Target (winged helix DNA-binding domain-containing protein, *Ignicoccus*): MAILLYLAAKGEVKFKTLCKDLKLTPGNAWSHLEKLQREGLIEMKRELPITGSKVSVRLTKKGYERADEILKVISELSNLRYLLSGALEGSEGSEGD

Starting antibody Fv (heavy and light variable domains): VH: QVQLVQSGAEVKKPGSSVKVSCKASGGSISNYLISWVRQAPGQGLEWMGWIVRALDATNYAQKFQGRVIITADESSNTAYMELNSLKSEDTAVYYCAKNASSDPNDPMALMTAEFGIWGQGTMVTVSS VL: DIVLTQTPLSLPVSLGDQASISCRSSQSVVDSGGNSRLHWYLQKPGQSPKLLIYKVSNRFSGVPDRFSGSGSGTDFTLKISRVEAEDLGVYFCSQDDYDLDVTFGAGTKLELK

Here is the predicted structure of the unmutated complex.
Amino acid sequence: MAILLYLAAKGEVKFKTLCKDLKLTPGNAWSHLEKLQREGLIEMKRELPITGSKVSVRLTKKGYERADEILKVISELSNLRYLLSGALEGSEGSEGD
Amino acid sequence: QVQLVQSGAEVKKPGSSVKVSCKASGGSISNYLISWVRQAPGQGLEWMGWIVRALDATNYAQKFQGRVIITADESSNTAYMELNSLKSEDTAVYYCAKNASSDPNDPMALMTAEFGIWGQGTMVTVSS
Amino acid sequence: DIVLTQTPLSLPVSLGDQASISCRSSQSVVDSGGNSRLHWYLQKPGQSPKLLIYKVSNRFSGVPDRFSGSGSGTDFTLKISRVEAEDLGVYFCSQDDYDLDVTFGAGTKLELK
Repeated sequence: MAILLYLAAKGEVKFKTLCKDLKLTPGNAWSHLEKLQREGLIEMKRELPITGSKVSVRLTKKGYERADEILKVISELSNLRYLLSGALEGSEGSEGD
Repeated sequence: QVQLVQSGAEVKKPGSSVKVSCKASGGSISNYLISWVRQAPGQGLEWMGWIVRALDATNYAQKFQGRVIITADESSNTAYMELNSLKSEDTAVYYCAKNASSDPNDPMALMTAEFGIWGQGTMVTVSS
Repeated sequence: DIVLTQTPLSLPVSLGDQASISCRSSQSVVDSGGNSRLHWYLQKPGQSPKLLIYKVSNRFSGVPDRFSGSGSGTDFTLKISRVEAEDLGVYFCSQDDYDLDVTFGAGTKLELK
């Protein structure tokens, strides 16, 4: 989930950059990306392997669609939490917007 | 045909460091997972870590975290393992090994740690 | 850490015998693709280890068909249908978990009676 949203925001990134930005170990990041690629949500590629080019990662069309679905759910949950926070405002007032 | 040739035997004092080289031929090190595995006399195999240049990534066994540095130099087609703060318990044969998969056009083939090609080993003796 | 337990630690045989070596993992070695990431190596005296079997049952290039691997879950077996002199040495199982942290079993020495 976090990887899909990250890639939706960043576009195509190098594997090392993804690990750094998401604070993932290389083995852990690879395991997640392998699963996502098997699901058709991302692709990993090297432009010129013979020249030592580095692996990059991007969303597929299906991956962007899944990221949009996740963002819609997050938006709906945020709206629900906001409405519940407003309903509780008179007693607690702990969460703002 | 891929081959891995390691640097020669070393004798070291406790507290010093050692840097073992592993030169690849028959292919580019940038397309491999290169792992370092050691074997103390009469003992089993102990994984130390790996490097994958295509990912700019290293991974170290917890036991060696902070003491081991694994690097690779693409221009010389050579990987290196440096072990710091040596103790007598570090006396072992140190192997480099390459993963069996090596399809440079398939990134999914990069990250498999079944070791199909091994270097000849480098004996490192730590004694006072 | 995933611990691999090999049994027996020593396996005396006569040439021509069938040999069977067990490797048990402390937890599943199945990756997200459904593959058990368990591998077998042979180390002959004075030599580097050599890959025999990868992912449970796949023979590596040049490995004779008298070697076979099997197993699932946490229990894995290497079999040699007819032991030859060149098969003597120490057999190690290994795994690389989904984070690609590698561990080895302690080894099984295949030796003549």

Every structure and every binding outcome described here is computed by a model; none of it has been measured in an experiment.

## Trial 1: heavy P107Y/L110Y

Q: The first template is the starting antibody, with each chain numbered sequentially. Two residues of CDR-H3 become tyrosine: P107Y and L110Y. How does the mutant rank?

A: It ranks far lower, so the template stays as it is. In the template, heavy P107 packs against the target's M44, K45 and V55, while L110 only grazes R46 and V55. The model cannot place either new tyrosine with confidence, so their contacts are unknown. A plausible reason is size: tyrosine is much bulkier than proline at a position already close against the target. The two edits come together, so neither can be blamed alone.

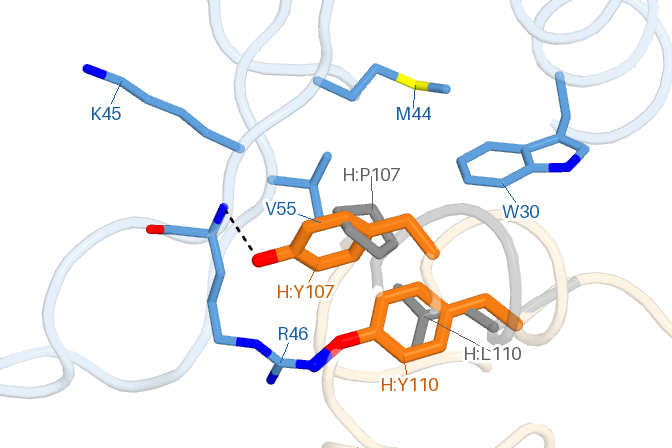
Close-up of heavy P107Y/L110Y with the target's W30, M44, K45, R46 and V55; the old side chains are gray, the new ones orange and the target's residues blue. These views use one predicted model apiece and draw its polar contacts as dashes; the text counts only contacts that most of the models share.

## Trial 2: light G33M/Y98H

Q: On the same template, the light chain takes G33M in CDR-L1 and Y98H in CDR-L3. What does the pair do?

A: The mutant ranks level with the template, which is kept. M33 now packs on the target's E34 and R38, where glycine had almost no contact. Against that, H98 holds no steady contact, whereas Y98 packs on S31 and hydrogen-bonds to it through its backbone. Light S32 also loses its hydrogen bond to R38. The new contacts may roughly offset the lost ones.

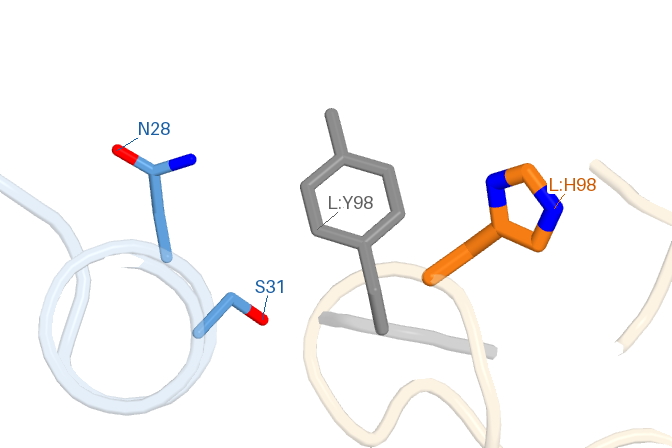
Close-up of light Y98H with the target's N28 and S31.

## Trial 3: heavy A57S, light Y98A/D99F

Q: One edit falls in CDR-H2, heavy A57S, and two in CDR-L3, light Y98A and D99F. Where does this mutant land?

A: Far lower, and the template is unchanged. Before the edits, heavy A57 packs on the target's P26, light Y98 contacts S31, and light D99 sits at the edge of G27, N28 and S31. None of the three replacements has a reliable modelled position. One likely factor is that D99F swaps a small, negatively charged side chain for a large, greasy one. The other two edits may contribute just as much.

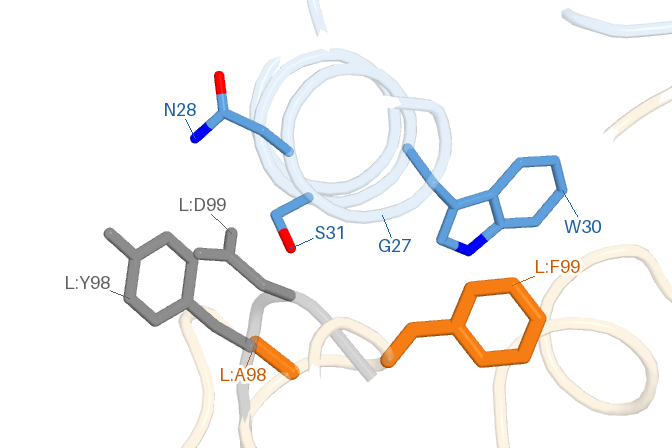
Close-up of light Y98A/D99F, laid onto the earlier design's pose, with the target's G27, N28, W30 and S31.

## Trial 4: heavy N31L/L55I, light S32T

Q: Now the edits are heavy N31L in CDR-H1, heavy L55I in CDR-H2 and light S32T in CDR-L1. Does the mutant hold its place?

A: No, it ranks far lower and is not carried forward. In the template, heavy N31 hydrogen-bonds to the target's R46, heavy L55 packs among F15, W30 and V55, and light S32 hydrogen-bonds to R38. The model is unsure where all three new residues go. N31L is a reasonable suspect, since a leucine side chain cannot form the hydrogen bond that asparagine makes, but the trial does not isolate it.

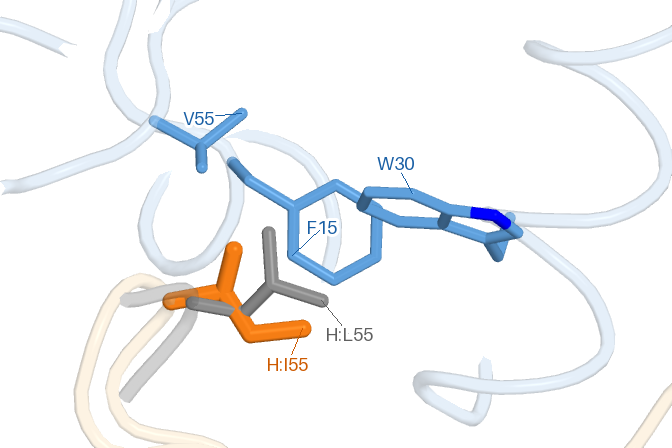
Close-up of heavy L55I with the target's F15, W30 and V55.

## Trial 5: heavy M111L, light G33Y

Q: Heavy M111L changes CDR-H3, and light G33Y changes CDR-L1. What is the effect?

A: The ranking is essentially unmoved, so the template remains. L111 packs on the target's W30 just as M111 does, which fits a swap of one hydrophobic side chain for another. Light Y33 gains packing on E34 and R38. Nearby, Y98 now packs on G27 and W30, and D99 hydrogen-bonds to the backbone of N28, while S32 loses its bond to R38. More contacts, then, do not bring a higher rank here.

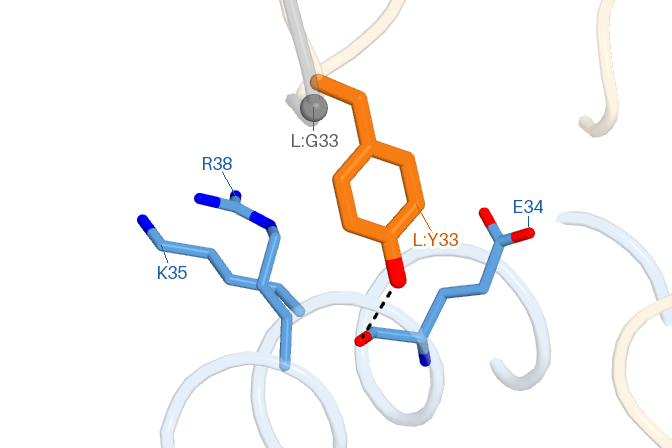
Close-up of light G33Y with the target's E34, K35 and R38.

## Trial 6: heavy R53T/L55R/L110D

Q: Three heavy-chain edits come together: R53T and L55R in CDR-H2, and L110D in CDR-H3. How does the mutant compare?

A: It ranks far lower, leaving the template in place. The template's R53 hydrogen-bonds to the target's K54 through its backbone, though the two positive charges lie close together. L55 fills a hydrophobic patch of F15, W30 and V55. No trustworthy placement exists for the new residues. L55R probably hurts, because it brings a positive charge to that greasy patch, but the share of each edit is unknown.

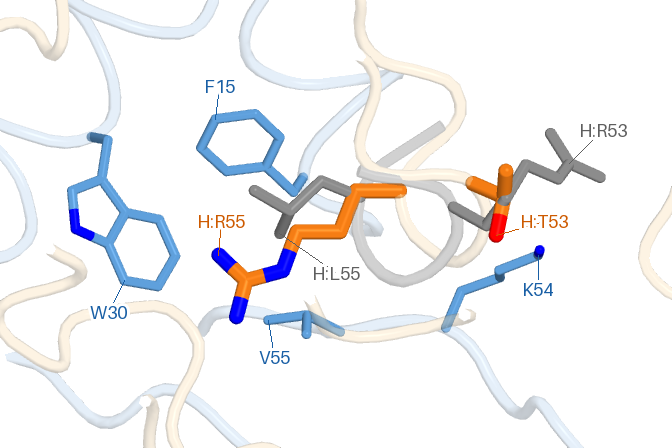
Close-up of heavy R53T/L55R, laid onto the earlier design's pose, with the target's F15, W30, K54 and V55.

## Trial 7: heavy S30P/P104H

Q: Heavy S30P alters CDR-H1 and heavy P104H alters CDR-H3. Is the result a step up or down?

A: Down: the mutant ranks lower, though not drastically, and the template stands. The backbone hydrogen bond from S30 to the target's R46 disappears, and P30 merely brushes that residue. H104 touches R46 just as lightly, having lost P104's slight contact with P49. R53 also loses its backbone bond to K54, while heavy E74 gains packing on T51. The lost hydrogen bonds may account for the drop.

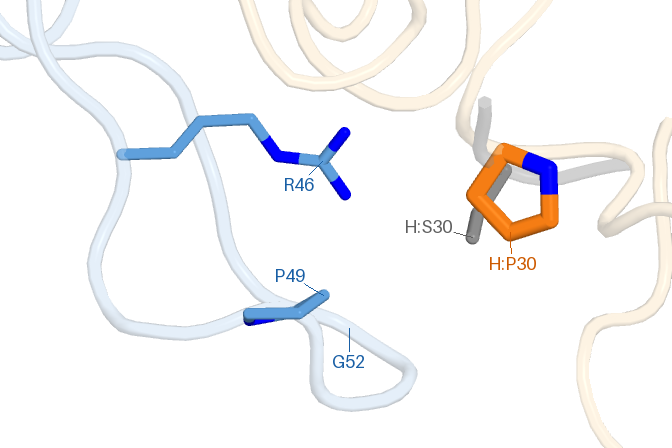
Close-up of heavy S30P with the target's R46, P49 and G52.

## Trial 8: heavy M111Y, light Y98L/D99N

Q: Heavy M111Y in CDR-H3 joins light Y98L and D99N in CDR-L3. What follows?

A: The mutant ranks far lower, and its edits are dropped. The template's heavy M111 packs on the target's W30, light Y98 contacts S31, and light D99 lies near G27, N28 and S31. The modelled positions of the replacements are too uncertain to interpret. D99N keeps nearly the same size but removes the negative charge, which may matter; D99F also removed it. The other two edits remain equally possible causes.

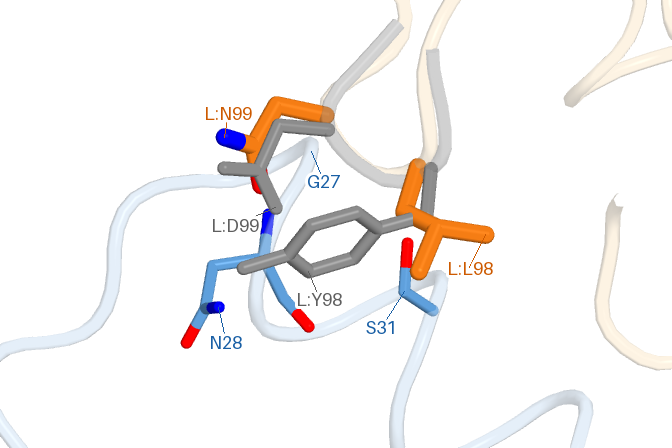
Close-up of light Y98L/D99N, laid onto the earlier design's pose, with the target's G27, N28 and S31.

## Trial 9: heavy L110N, light D99S

Q: Heavy L110N and light D99S each put a polar, uncharged residue into a third CDR. Where does the mutant rank?

A: Far lower, so the template is still the starting antibody. Both original residues have only marginal contact: L110 with the target's R46 and V55, D99 with G27, N28 and S31. Neither new side chain is placed confidently. Loss of the negative charge at light 99 is again a candidate reason, shared with D99F and D99N, yet L110N could equally be responsible.

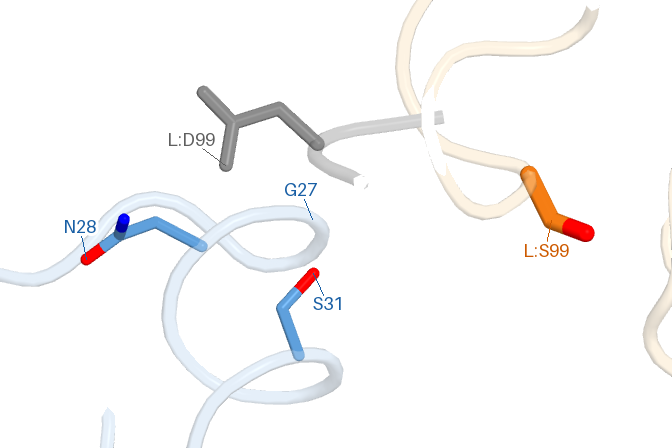
Close-up of light D99S, laid onto the earlier design's pose, with the target's G27, N28 and S31.

## Trial 10: heavy P107I/M108Y/L110Y

Q: Three edits fall close together in CDR-H3: P107I, M108Y and L110Y. What do they do as a set?

A: The mutant ranks higher and becomes the new template, carrying all three edits. I107 keeps P107's packing on the target's M44, K45 and V55 and adds R46. M108 packed on W30, E34 and Q37; Y108 instead packs on Q37 and M44, and its side chain hydrogen-bonds to the backbone of M44. Y110 packs on R46 and V55 and hydrogen-bonds to R46. Heavy E74 gains packing on T51 and a side-chain bond to the backbone of G52. Tyrosine's mix of aromatic ring and hydroxyl probably helps, but the credit belongs to the set. L110Y also appeared in Trial 1, so it does not guarantee a gain.

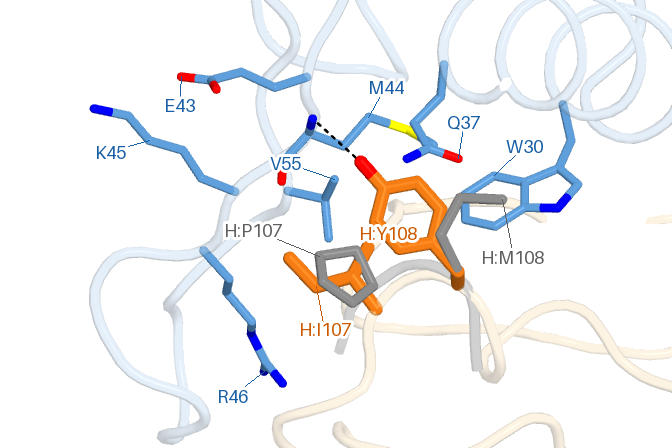
Close-up of heavy P107I/M108Y with the target's W30, Q37, E43, M44, K45, R46 and V55.

## Trial 11: heavy A54I/D56N

Q: On the new template, CDR-H2 takes A54I and D56N. How does the mutant fare?

A: It ranks far lower, and the template keeps A54 and D56. There, A54 shares a backbone-to-backbone hydrogen bond with the target's V55, and D56 packs on K16 and K54. The edited residues have no dependable pose. D56N removes a negative charge beside two positive lysines, a likely cost, although A54I is not ruled out.

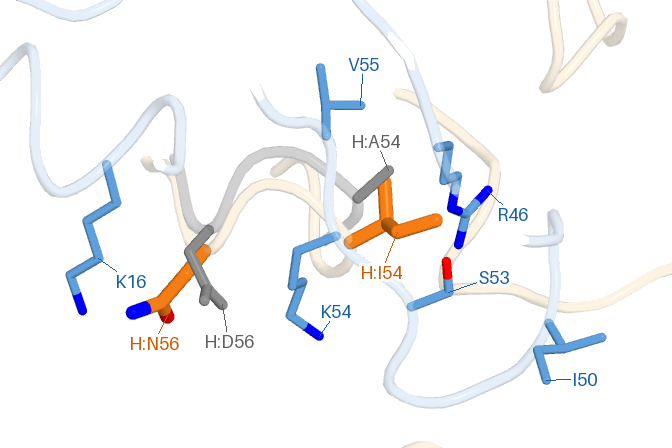
Close-up of heavy A54I/D56N, laid onto the earlier design's pose, with the target's K16, R46, I50, S53, K54 and V55.

## Trial 12: heavy A54I/P104L/Y108R

Q: A54I returns, this time with P104L and Y108R in CDR-H3. Does the new company change the picture?

A: The mutant again ranks far lower, and the template is retained. Its P104 packs on the target's P49, and its Y108 contacts Q37 and M44. The model cannot settle the replacements. Isoleucine is bulkier than alanine, so crowding at heavy 54 could explain both trials, but each includes other edits.

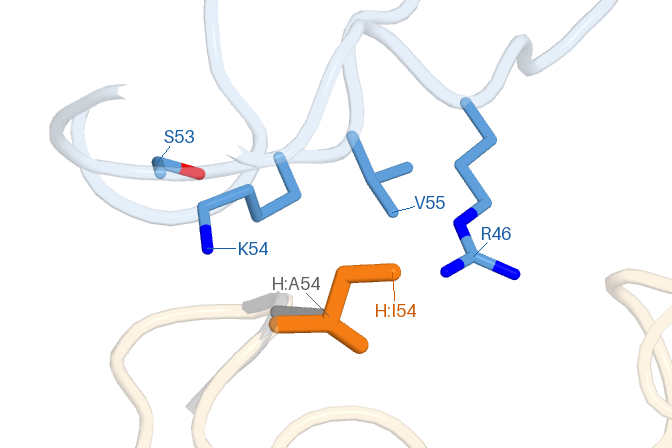
Close-up of heavy A54I with the target's R46, S53, K54 and V55.

## Trial 13: heavy D106N, light D101P

Q: Heavy D106N sits in CDR-H3 and light D101P in CDR-L3. What happens to the ranking?

A: The mutant ranks higher, and both edits pass into the template. Neither position has a steady target contact before or after. Elsewhere, heavy S30 gains a backbone hydrogen bond to the target's R46, and light Y98 packs on G27 and W30 while losing its backbone bond to S31. These contacts do not show how the edits produce the gain, or which one matters.

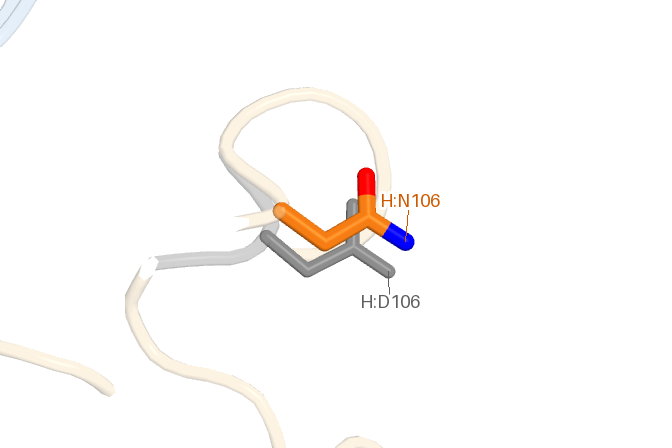
Close-up of heavy D106N, with no target residue close enough to be drawn.

## Trial 14: heavy L55F/Y108T

Q: Heavy L55F changes CDR-H2, and heavy Y108T changes CDR-H3. How does the template respond?

A: The mutant ranks lower, so the template is not updated. F55 keeps L55's packing on the target's F15, W30 and V55. T108 packs on W30 but gives up Y108's contacts with Q37 and M44, including the bond to M44's backbone. Light Y98 also loses its packing and hydrogen bond with E34, and light D31 no longer sits near that like-charged residue. The smaller, non-aromatic threonine is the likelier weak point, though L55F is not cleared.

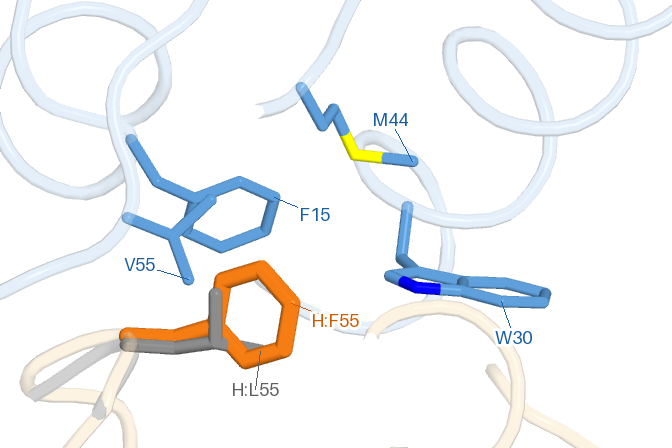
Close-up of heavy L55F with the target's F15, W30, M44 and V55.

## Trial 15: heavy Y108L, light Y98F

Q: Heavy Y108L and light Y98F each replace a tyrosine. What is the consequence?

A: The mutant ranks far lower, and the template stands. L108 packs on the target's E34 instead of Q37 and M44. F98 still packs on G27, W30 and S31 but loses E34, both as a packing partner and as a hydrogen-bond partner. Further off, R53's backbone bond to K54, D56's salt bridge with K54 and I107's packing on R46 all vanish. Both edits remove a hydroxyl, and neither new side chain can hydrogen-bond, which probably contributes.

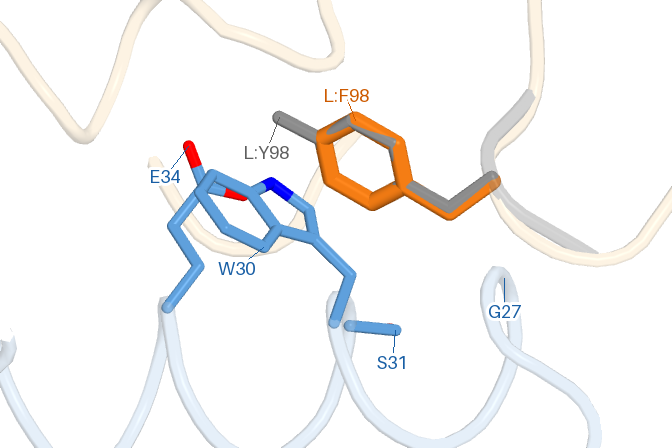
Close-up of light Y98F with the target's G27, W30, S31 and E34.

## The best design

The best design is the template from Trial 13: heavy D106N/P107I/M108Y/L110Y with light D101P. It ranks far higher than the starting antibody, and its predicted interface is held with moderate confidence.

Final design: VH: QVQLVQSGAEVKKPGSSVKVSCKASGGSISNYLISWVRQAPGQGLEWMGWIVRALDATNYAQKFQGRVIITADESSNTAYMELNSLKSEDTAVYYCAKNASSDPNNIYAYMTAEFGIWGQGTMVTVSS VL: DIVLTQTPLSLPVSLGDQASISCRSSQSVVDSGGNSRLHWYLQKPGQSPKLLIYKVSNRFSGVPDRFSGSGSGTDFTLKISRVEAEDLGVYFCSQDDYDLPVTFGAGTKLELK

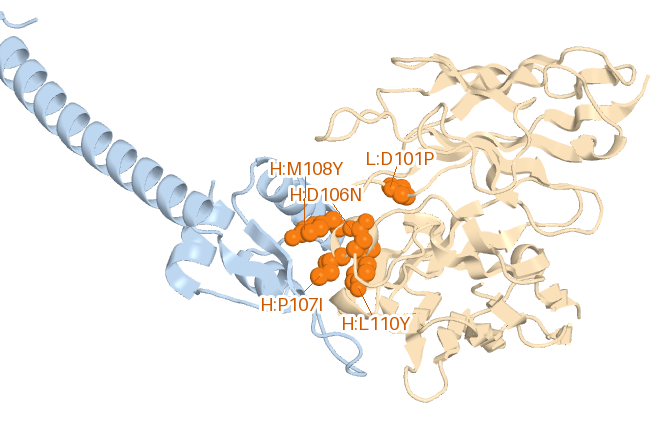
The whole final complex, with the target pale blue, the binder pale orange and the side chains that differ from the start shown as orange spheres.

## What this target wants from a binder

The predictions favor a hydrophobic side chain at heavy 55, against the target's F15, W30 and V55. Leucine is the best seen; isoleucine, arginine and phenylalanine all appear in lower-ranked mutants. Beside it, heavy 54 is best kept small, and an acid at heavy 56 suits K16 and K54, though D56N was tried only alongside A54I.

In CDR-H3, the favored set is isoleucine at 107 with tyrosines at 108 and 110, reaching M44, R46 and V55. Arginine, threonine and leucine at 108 all accompany a fall. Heavy 111 accepts methionine or leucine against W30. Polar residues at heavy 30 and 31 suit R46.

On the light chain, tyrosine at 98 and aspartate at 99 are the safest choices. Every loss of the charge at 99 coincides with a far lower rank, but always with other edits present. Light 33 tolerates larger side chains without a gain.

What to avoid, then, is charge in the greasy patch, bulk at heavy 54 and loss of the acids near the lysines. Most edits were tried in combination, so these remain leanings rather than rules, and the gain from heavy D106N with light D101P is a reminder that contacts do not explain everything.